# Side-chain replacements in a nanobody designed against a helix-turn-helix regulator

The target was a helix-turn-helix transcriptional regulator from Bifidobacterium.

Target sequence: MKTKLAELRRRTGMSQNELSHATGIRQSRISEFETGRIPTANMTLKTAVCLAKALNAHAEDLLD

Starting nanobody, numbered sequentially along the chain: QLQLVESGGGLVQPGGSLRLSCEASGFAVSTTNMGWYRQAPGKQRELVAFIFAGLPSVYADSVKGRFTISRDNAKNTVYLQMNSLRPEDTAIYYCAALFRIRGRTNFYWGKGTPVTVSS

All structures and binding effects were computed predictions, and nothing was measured experimentally.

## F52W/L55I

Two CDR2 residues were replaced together: Phe52, which lay against target Met14, Ala22 and Ala54, and Leu55, which touched target Lys53 and Ala54. The variant was predicted to be far less able to bind and was set aside. It could not be placed reliably on the target. The bulkier tryptophan, the β-branched isoleucine or both may have fitted poorly.

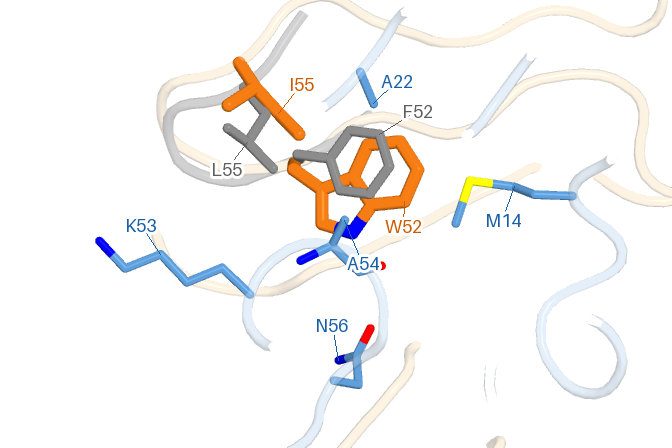
F52W/L55I overlaid on the parent's pose, with old side chains gray, new ones orange, and target Met14, Ala22, Lys53 and Ala54 blue. Here and below, any dashes link polar atoms that lie close in one sampled model; the text counts only contacts that most of the models share.

## N33L

Asn33 in CDR1 hydrogen-bonded to target Asn56 and the backbone of target Lys53. In predicted binding, N33L fell far below the parent. No dependable complex emerged, but leucine is close to asparagine in size and lacks its amide, which suggested that the hydrogen bonds mattered.

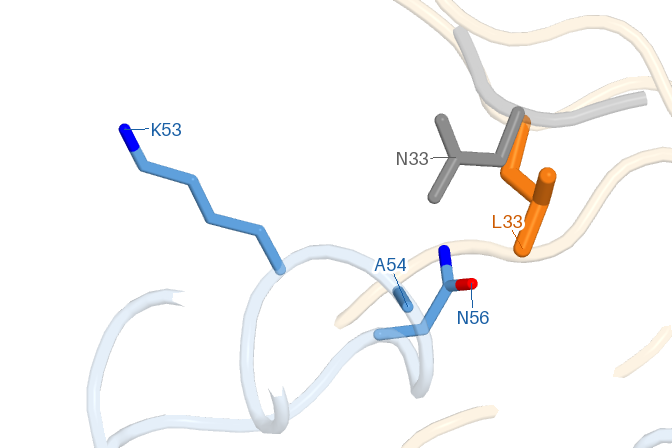
N33L overlaid on the parent's pose beside target Lys53, Ala54 and Asn56.

## L55V

Binder Leu55, resting on target Lys53 and Ala54, was shortened to valine. The expectation from modelling was that L55V greatly weakened binding. Its binding mode was uncertain, although a shorter side chain would plausibly struggle to reach that target helix.

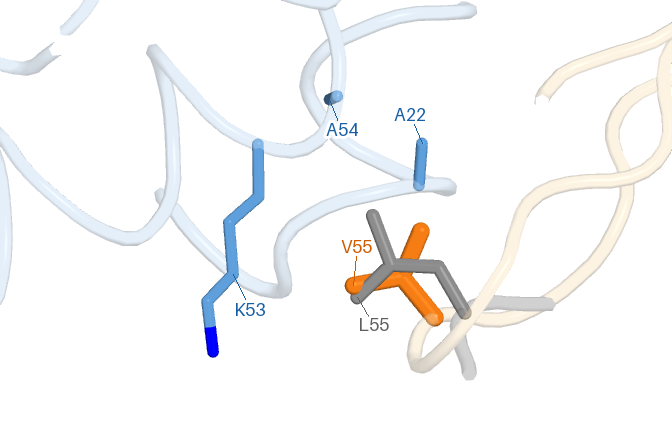
L55V with target Ala22, Lys53 and Ala54.

## N33Y

Tyrosine replaced binder Asn33, the hydrogen-bonding partner of target Lys53 and Asn56. Given N33Y, the nanobody was predicted to bind far worse. No reliable arrangement was found. Tyrosine can form hydrogen bonds, but its ring probably held the hydroxyl too far out to stand in for the amide.

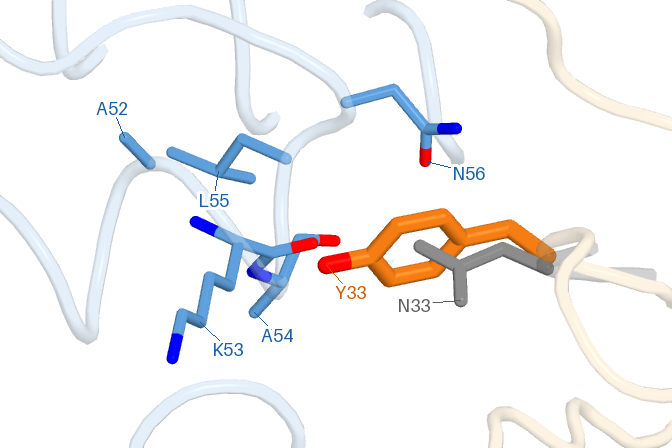
N33Y overlaid on the parent's pose beside target residues Ala52 to Asn56.

## V58K

Val58 in CDR2 sat against target Met14, Glu18, His21 and Ala22. The V58K variant was expected to bind much more weakly than the parent. Its placement was unresolved. Although target Glu18 offered an opposite charge, confining a long, charged side chain in this partly nonpolar patch may have cost more than it returned.

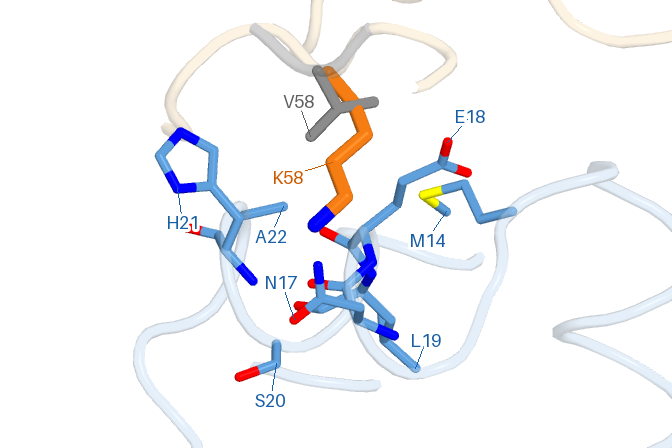
V58K overlaid on the parent's pose beside target Met14, Glu18, His21 and Ala22.

## L55F

With the starting design still the parent, phenylalanine replaced binder Leu55, whose contacts were target Lys53 and Ala54. L55F amounted to a large predicted upgrade and became the parent. The ring kept both contacts and also reached target Ala22, Thr23 and Cys50. It appeared to span two helices, covering surface beyond the reach of the smaller aliphatic side chains.

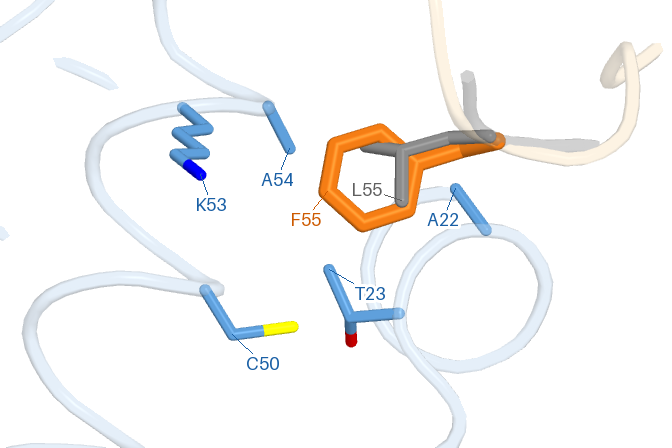
L55F with target Ala22, Thr23, Cys50, Lys53 and Ala54.

## G54E/R100Y

Gly54 in CDR2 had no consistent target contact, while Arg100 in CDR3 lay along target Asn56, Ala57 and His58 and hydrogen-bonded to the histidine. G54E/R100Y was predicted to leave the nanobody better able to bind, and both replacements were carried forward.

Binder Glu54 formed a salt bridge with target Lys53. Binder Tyr100 rested on target Ala57, His58 and Asp61, hydrogen-bonding to the aspartate. Nearby, binder Thr105 gained hydrogen bonds to target Arg11 and the backbone of target Asn56, and binder Arg104 no longer sat close to the like-charged Arg11. Either replacement could have supplied the benefit.

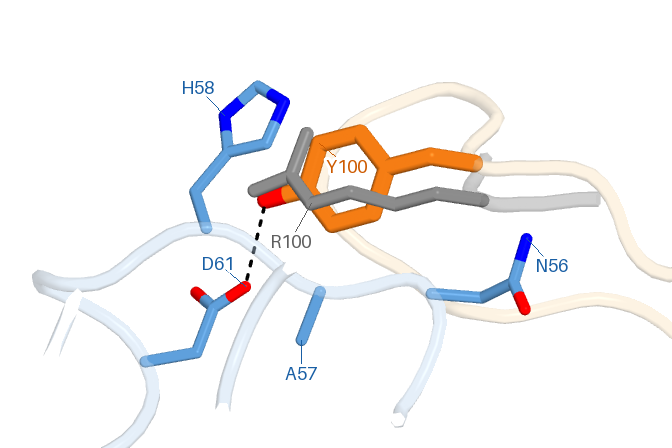
R100Y with target Asn56, Ala57, His58 and Asp61.

## F55L

Binder Phe55, in contact with target Ala22, Thr23, Cys50, Lys53 and Ala54, was returned to leucine. F55L underperformed the parent in predicted binding, so phenylalanine stayed. Leucine reached only target Lys53 and Ala54, and a hydrogen bond gained between binder Thr105 and the backbone of target Leu55 evidently did not compensate. This again pointed to the value of the ring's wider coverage.

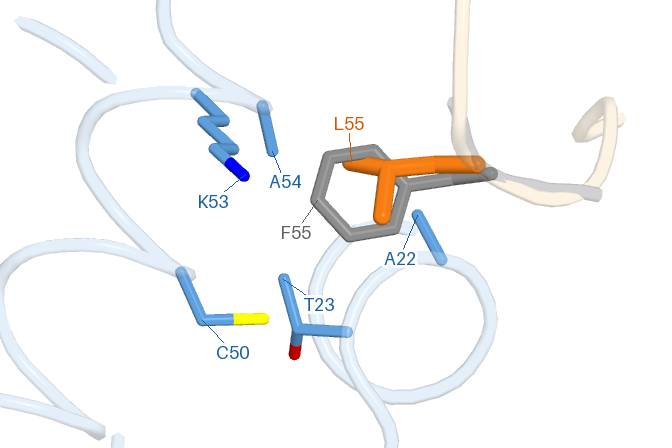
F55L with target Ala22, Thr23, Cys50, Lys53 and Ala54.

## S57L/F107Q

Ser57 in CDR2 only grazed target His21, whereas Phe107 in CDR3 leaned on target Arg11. The calculations suggested that S57L/F107Q sharply weakened binding, and the pair was dropped.

Binder Leu57 remained marginal, and Gln107 hydrogen-bonded to the backbone of target Arg11. Binder Val58 lost target His21, while binder Thr105 lost its hydrogen bonds to target Arg11 and Asn56. These losses probably outweighed the new bond, though neither replacement could be blamed alone.

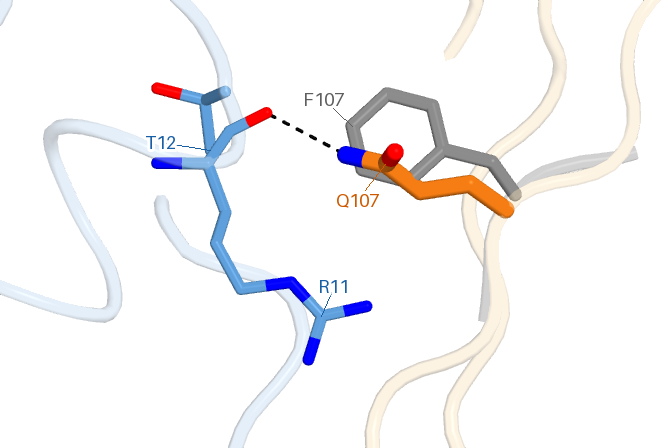
F107Q with target Arg11 and Thr12.

## F107L

Binder Phe107, still against target Arg11, was changed to leucine. With this replacement the nanobody was predicted to bind better, and it became the parent. Binder Leu107 and Leu98 both settled on target Thr12, and binder Thr105 reached target Leu8.

The smaller nonpolar side chain may have let CDR3 seat more closely. There were apparent costs: binder Asn33, Tyr37 and Val58 lost packing with target Asn56, Thr12 and Met14, respectively, and binder Arg104 again approached target Arg11.

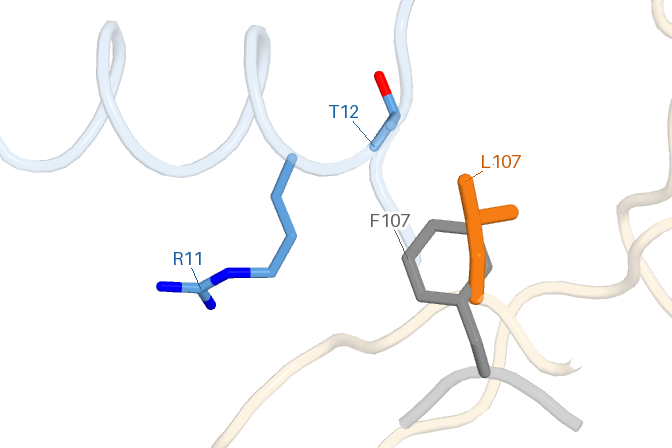
F107L with target Arg11 and Thr12.

## N33V

Valine replaced binder Asn33, which had kept its hydrogen bonds to target Asn56 and the Lys53 backbone. Far weaker binding was expected of N33V than of the parent. Valine only brushed those residues, and binder Thr105 lost packing with target Leu8 and Asn56, although binder Phe50 gained target Thr12. Loss of the amide's hydrogen bonds was the likeliest cause.

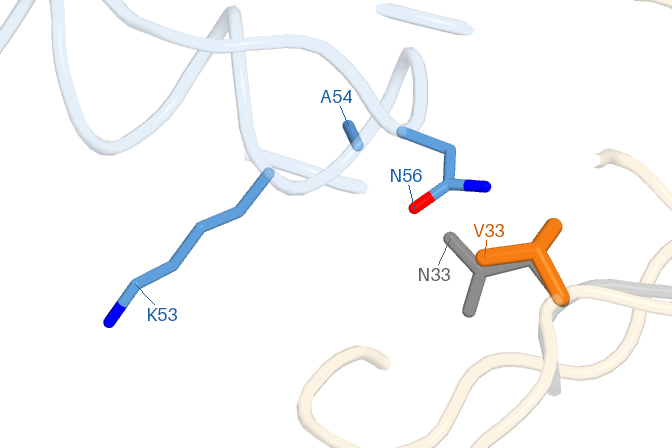
N33V with target Lys53, Ala54 and Asn56.

## F52T/E54Y

Binder Phe52 covered target Met14, Ala22 and Ala54, and binder Glu54 paired with target Lys53. F52T/E54Y represented a severe downgrade in computed binding. There was no trustworthy structure to interpret. Threonine may have left the nonpolar patch uncovered, but its effect could not be separated from that of the tyrosine.

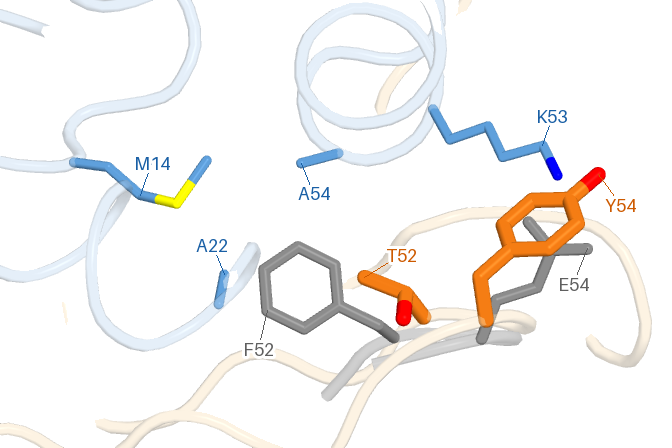
F52T/E54Y with target Met14, Ala22, Lys53 and Ala54.

## N33F

Phenylalanine took the place of binder Asn33, whose amide engaged target Asn56 and the Lys53 backbone. The variant was modelled as far less able to bind. It adopted no convincing position on the target. With leucine, tyrosine and valine also faring badly, the site seemed to need compact hydrogen-bonding chemistry that added bulk could not replace.

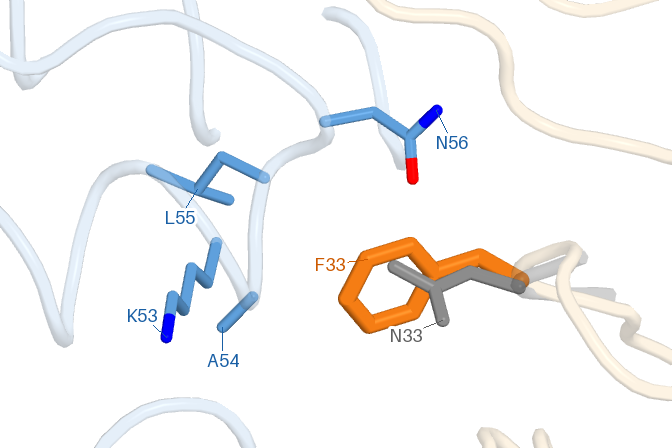
N33F overlaid on the parent's pose beside target Lys53, Ala54, Leu55 and Asn56.

## E54Q

Binder Glu54, salt-bridged to target Lys53, was exchanged for its neutral amide counterpart. E54Q roughly matched the parent in predicted binding and was not adopted. Glutamine made little contact with the lysine, and binder Thr105 lost target Leu8. The salt bridge therefore seemed to contribute little. This hinted that R100Y mattered more in the earlier pair, although it was never tested alone.

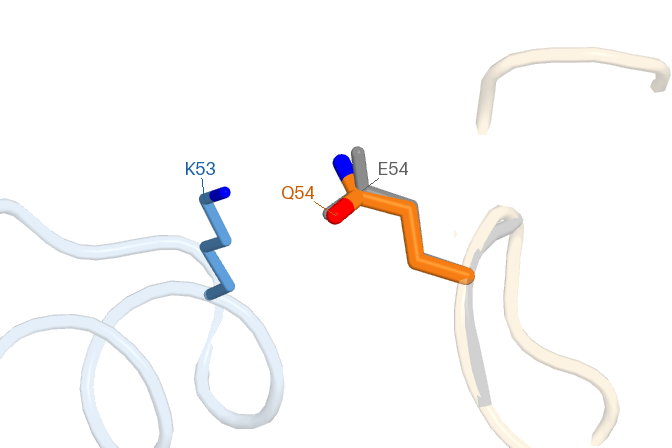
E54Q with target Lys53.

## V58I

Binder Val58, then touching target Glu18, His21 and Ala22, was enlarged to isoleucine. The prediction was that V58I left binding about unchanged, and valine was retained. Isoleucine kept these contacts and added target Met14 without evident benefit. The site apparently tolerated a slightly larger nonpolar residue much better than lysine.

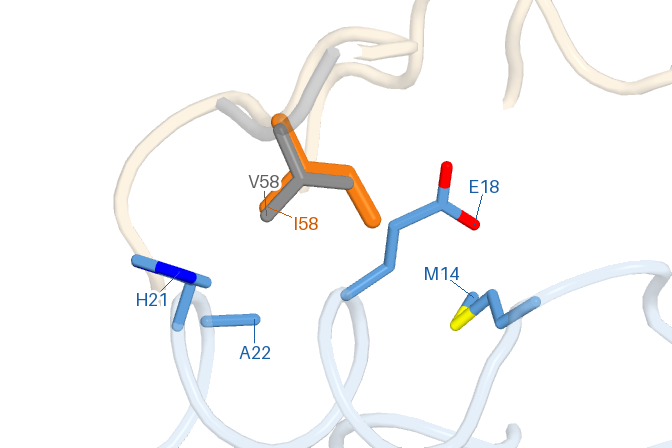
V58I with target Met14, Glu18, His21 and Ala22.

## L107Q

Glutamine replaced binder Leu107, which rested on target Thr12. Given L107Q, the nanobody was expected to bind worse, so leucine remained. Glutamine again hydrogen-bonded to the backbone of target Arg11, and the packing lost with F107L at binder Asn33, Tyr37 and Val58 returned. However, binder Phe50 lost target Met14, and binder Thr105 lost both target Leu8 and its bond to the target Leu55 backbone. Nonpolar packing here seemed to support the neighbouring contacts better than a hydrogen bond did.

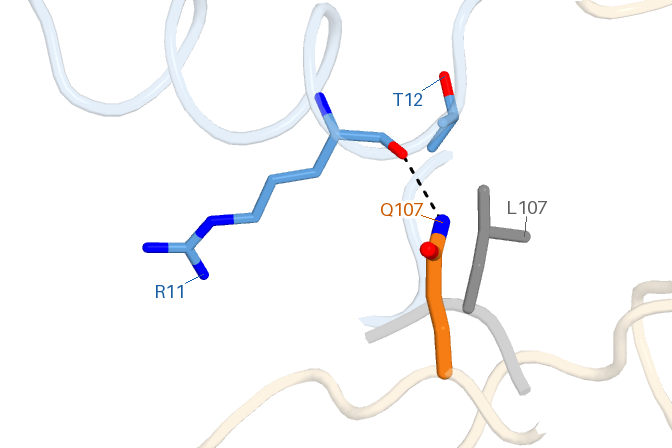
L107Q with target Arg11 and Thr12.

## N106E

Asn106 in CDR3, which only skimmed target Arg11, was changed to glutamate. N106E was essentially neutral for predicted binding and was not kept. Glutamate likewise hardly met the arginine, and binder Thr105 lost packing with target Asn56. The position was probably too peripheral for the opposite charges to pair usefully.

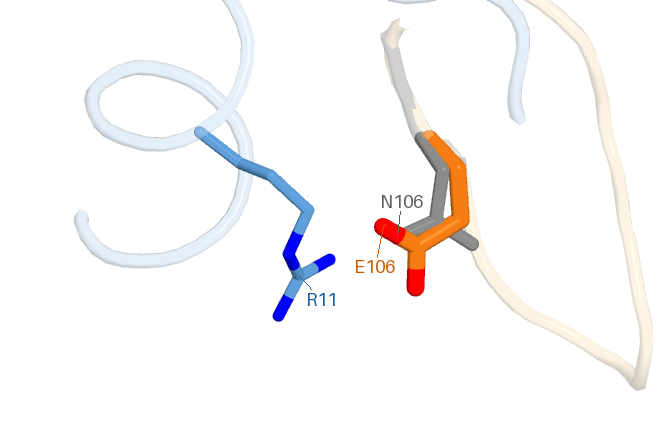
N106E with target Arg11.

## The final design and the target's preferences

The best design carried G54E/L55F/R100Y/F107L. It was predicted to bind far better than the starting nanobody, and its interface was modelled with confidence.

Final sequence: QLQLVESGGGLVQPGGSLRLSCEASGFAVSTTNMGWYRQAPGKQRELVAFIFAEFPSVYADSVKGRFTISRDNAKNTVYLQMNSLRPEDTAIYYCAALFYIRGRTNLYWGKGTPVTVSS

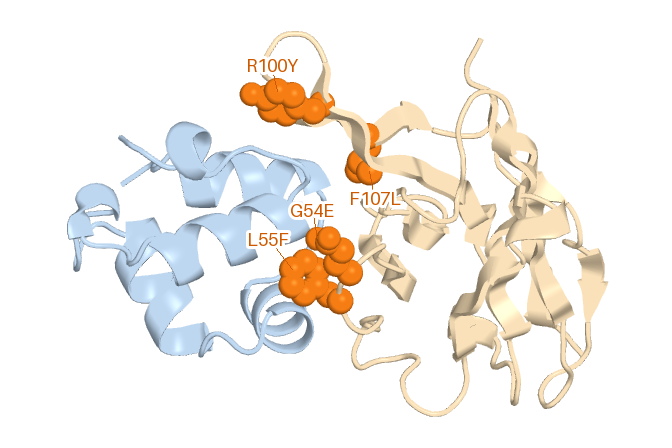
The final complex, with the target pale blue, the binder pale orange and side chains differing from the start as orange spheres.

The predictions favored a nonpolar CDR2 surface beside a precise polar anchor. Binder position 55 did best with phenylalanine, bridging target Ala22 and Thr23 to Cys50, Lys53 and Ala54. Binder Phe52 was worth keeping, although it was only replaced in pairs, and position 58 accepted valine or isoleucine. The anchor was binder Asn33, hydrogen-bonded to target Asn56 and the Lys53 backbone.

In CDR3, the predictions favored leucine at 107, against target Thr12, and less certainly tyrosine at 100, reaching target Asp61. Binder Leu98 and Thr105 supplied further hydrogen bonds around target Asn56 but were never varied. Negative charge at binder positions 54 and 106 appeared optional. The changes to avoid were nonpolar or aromatic residues at binder position 33, smaller aliphatic ones at 55, lysine at 58 and glutamine at 107.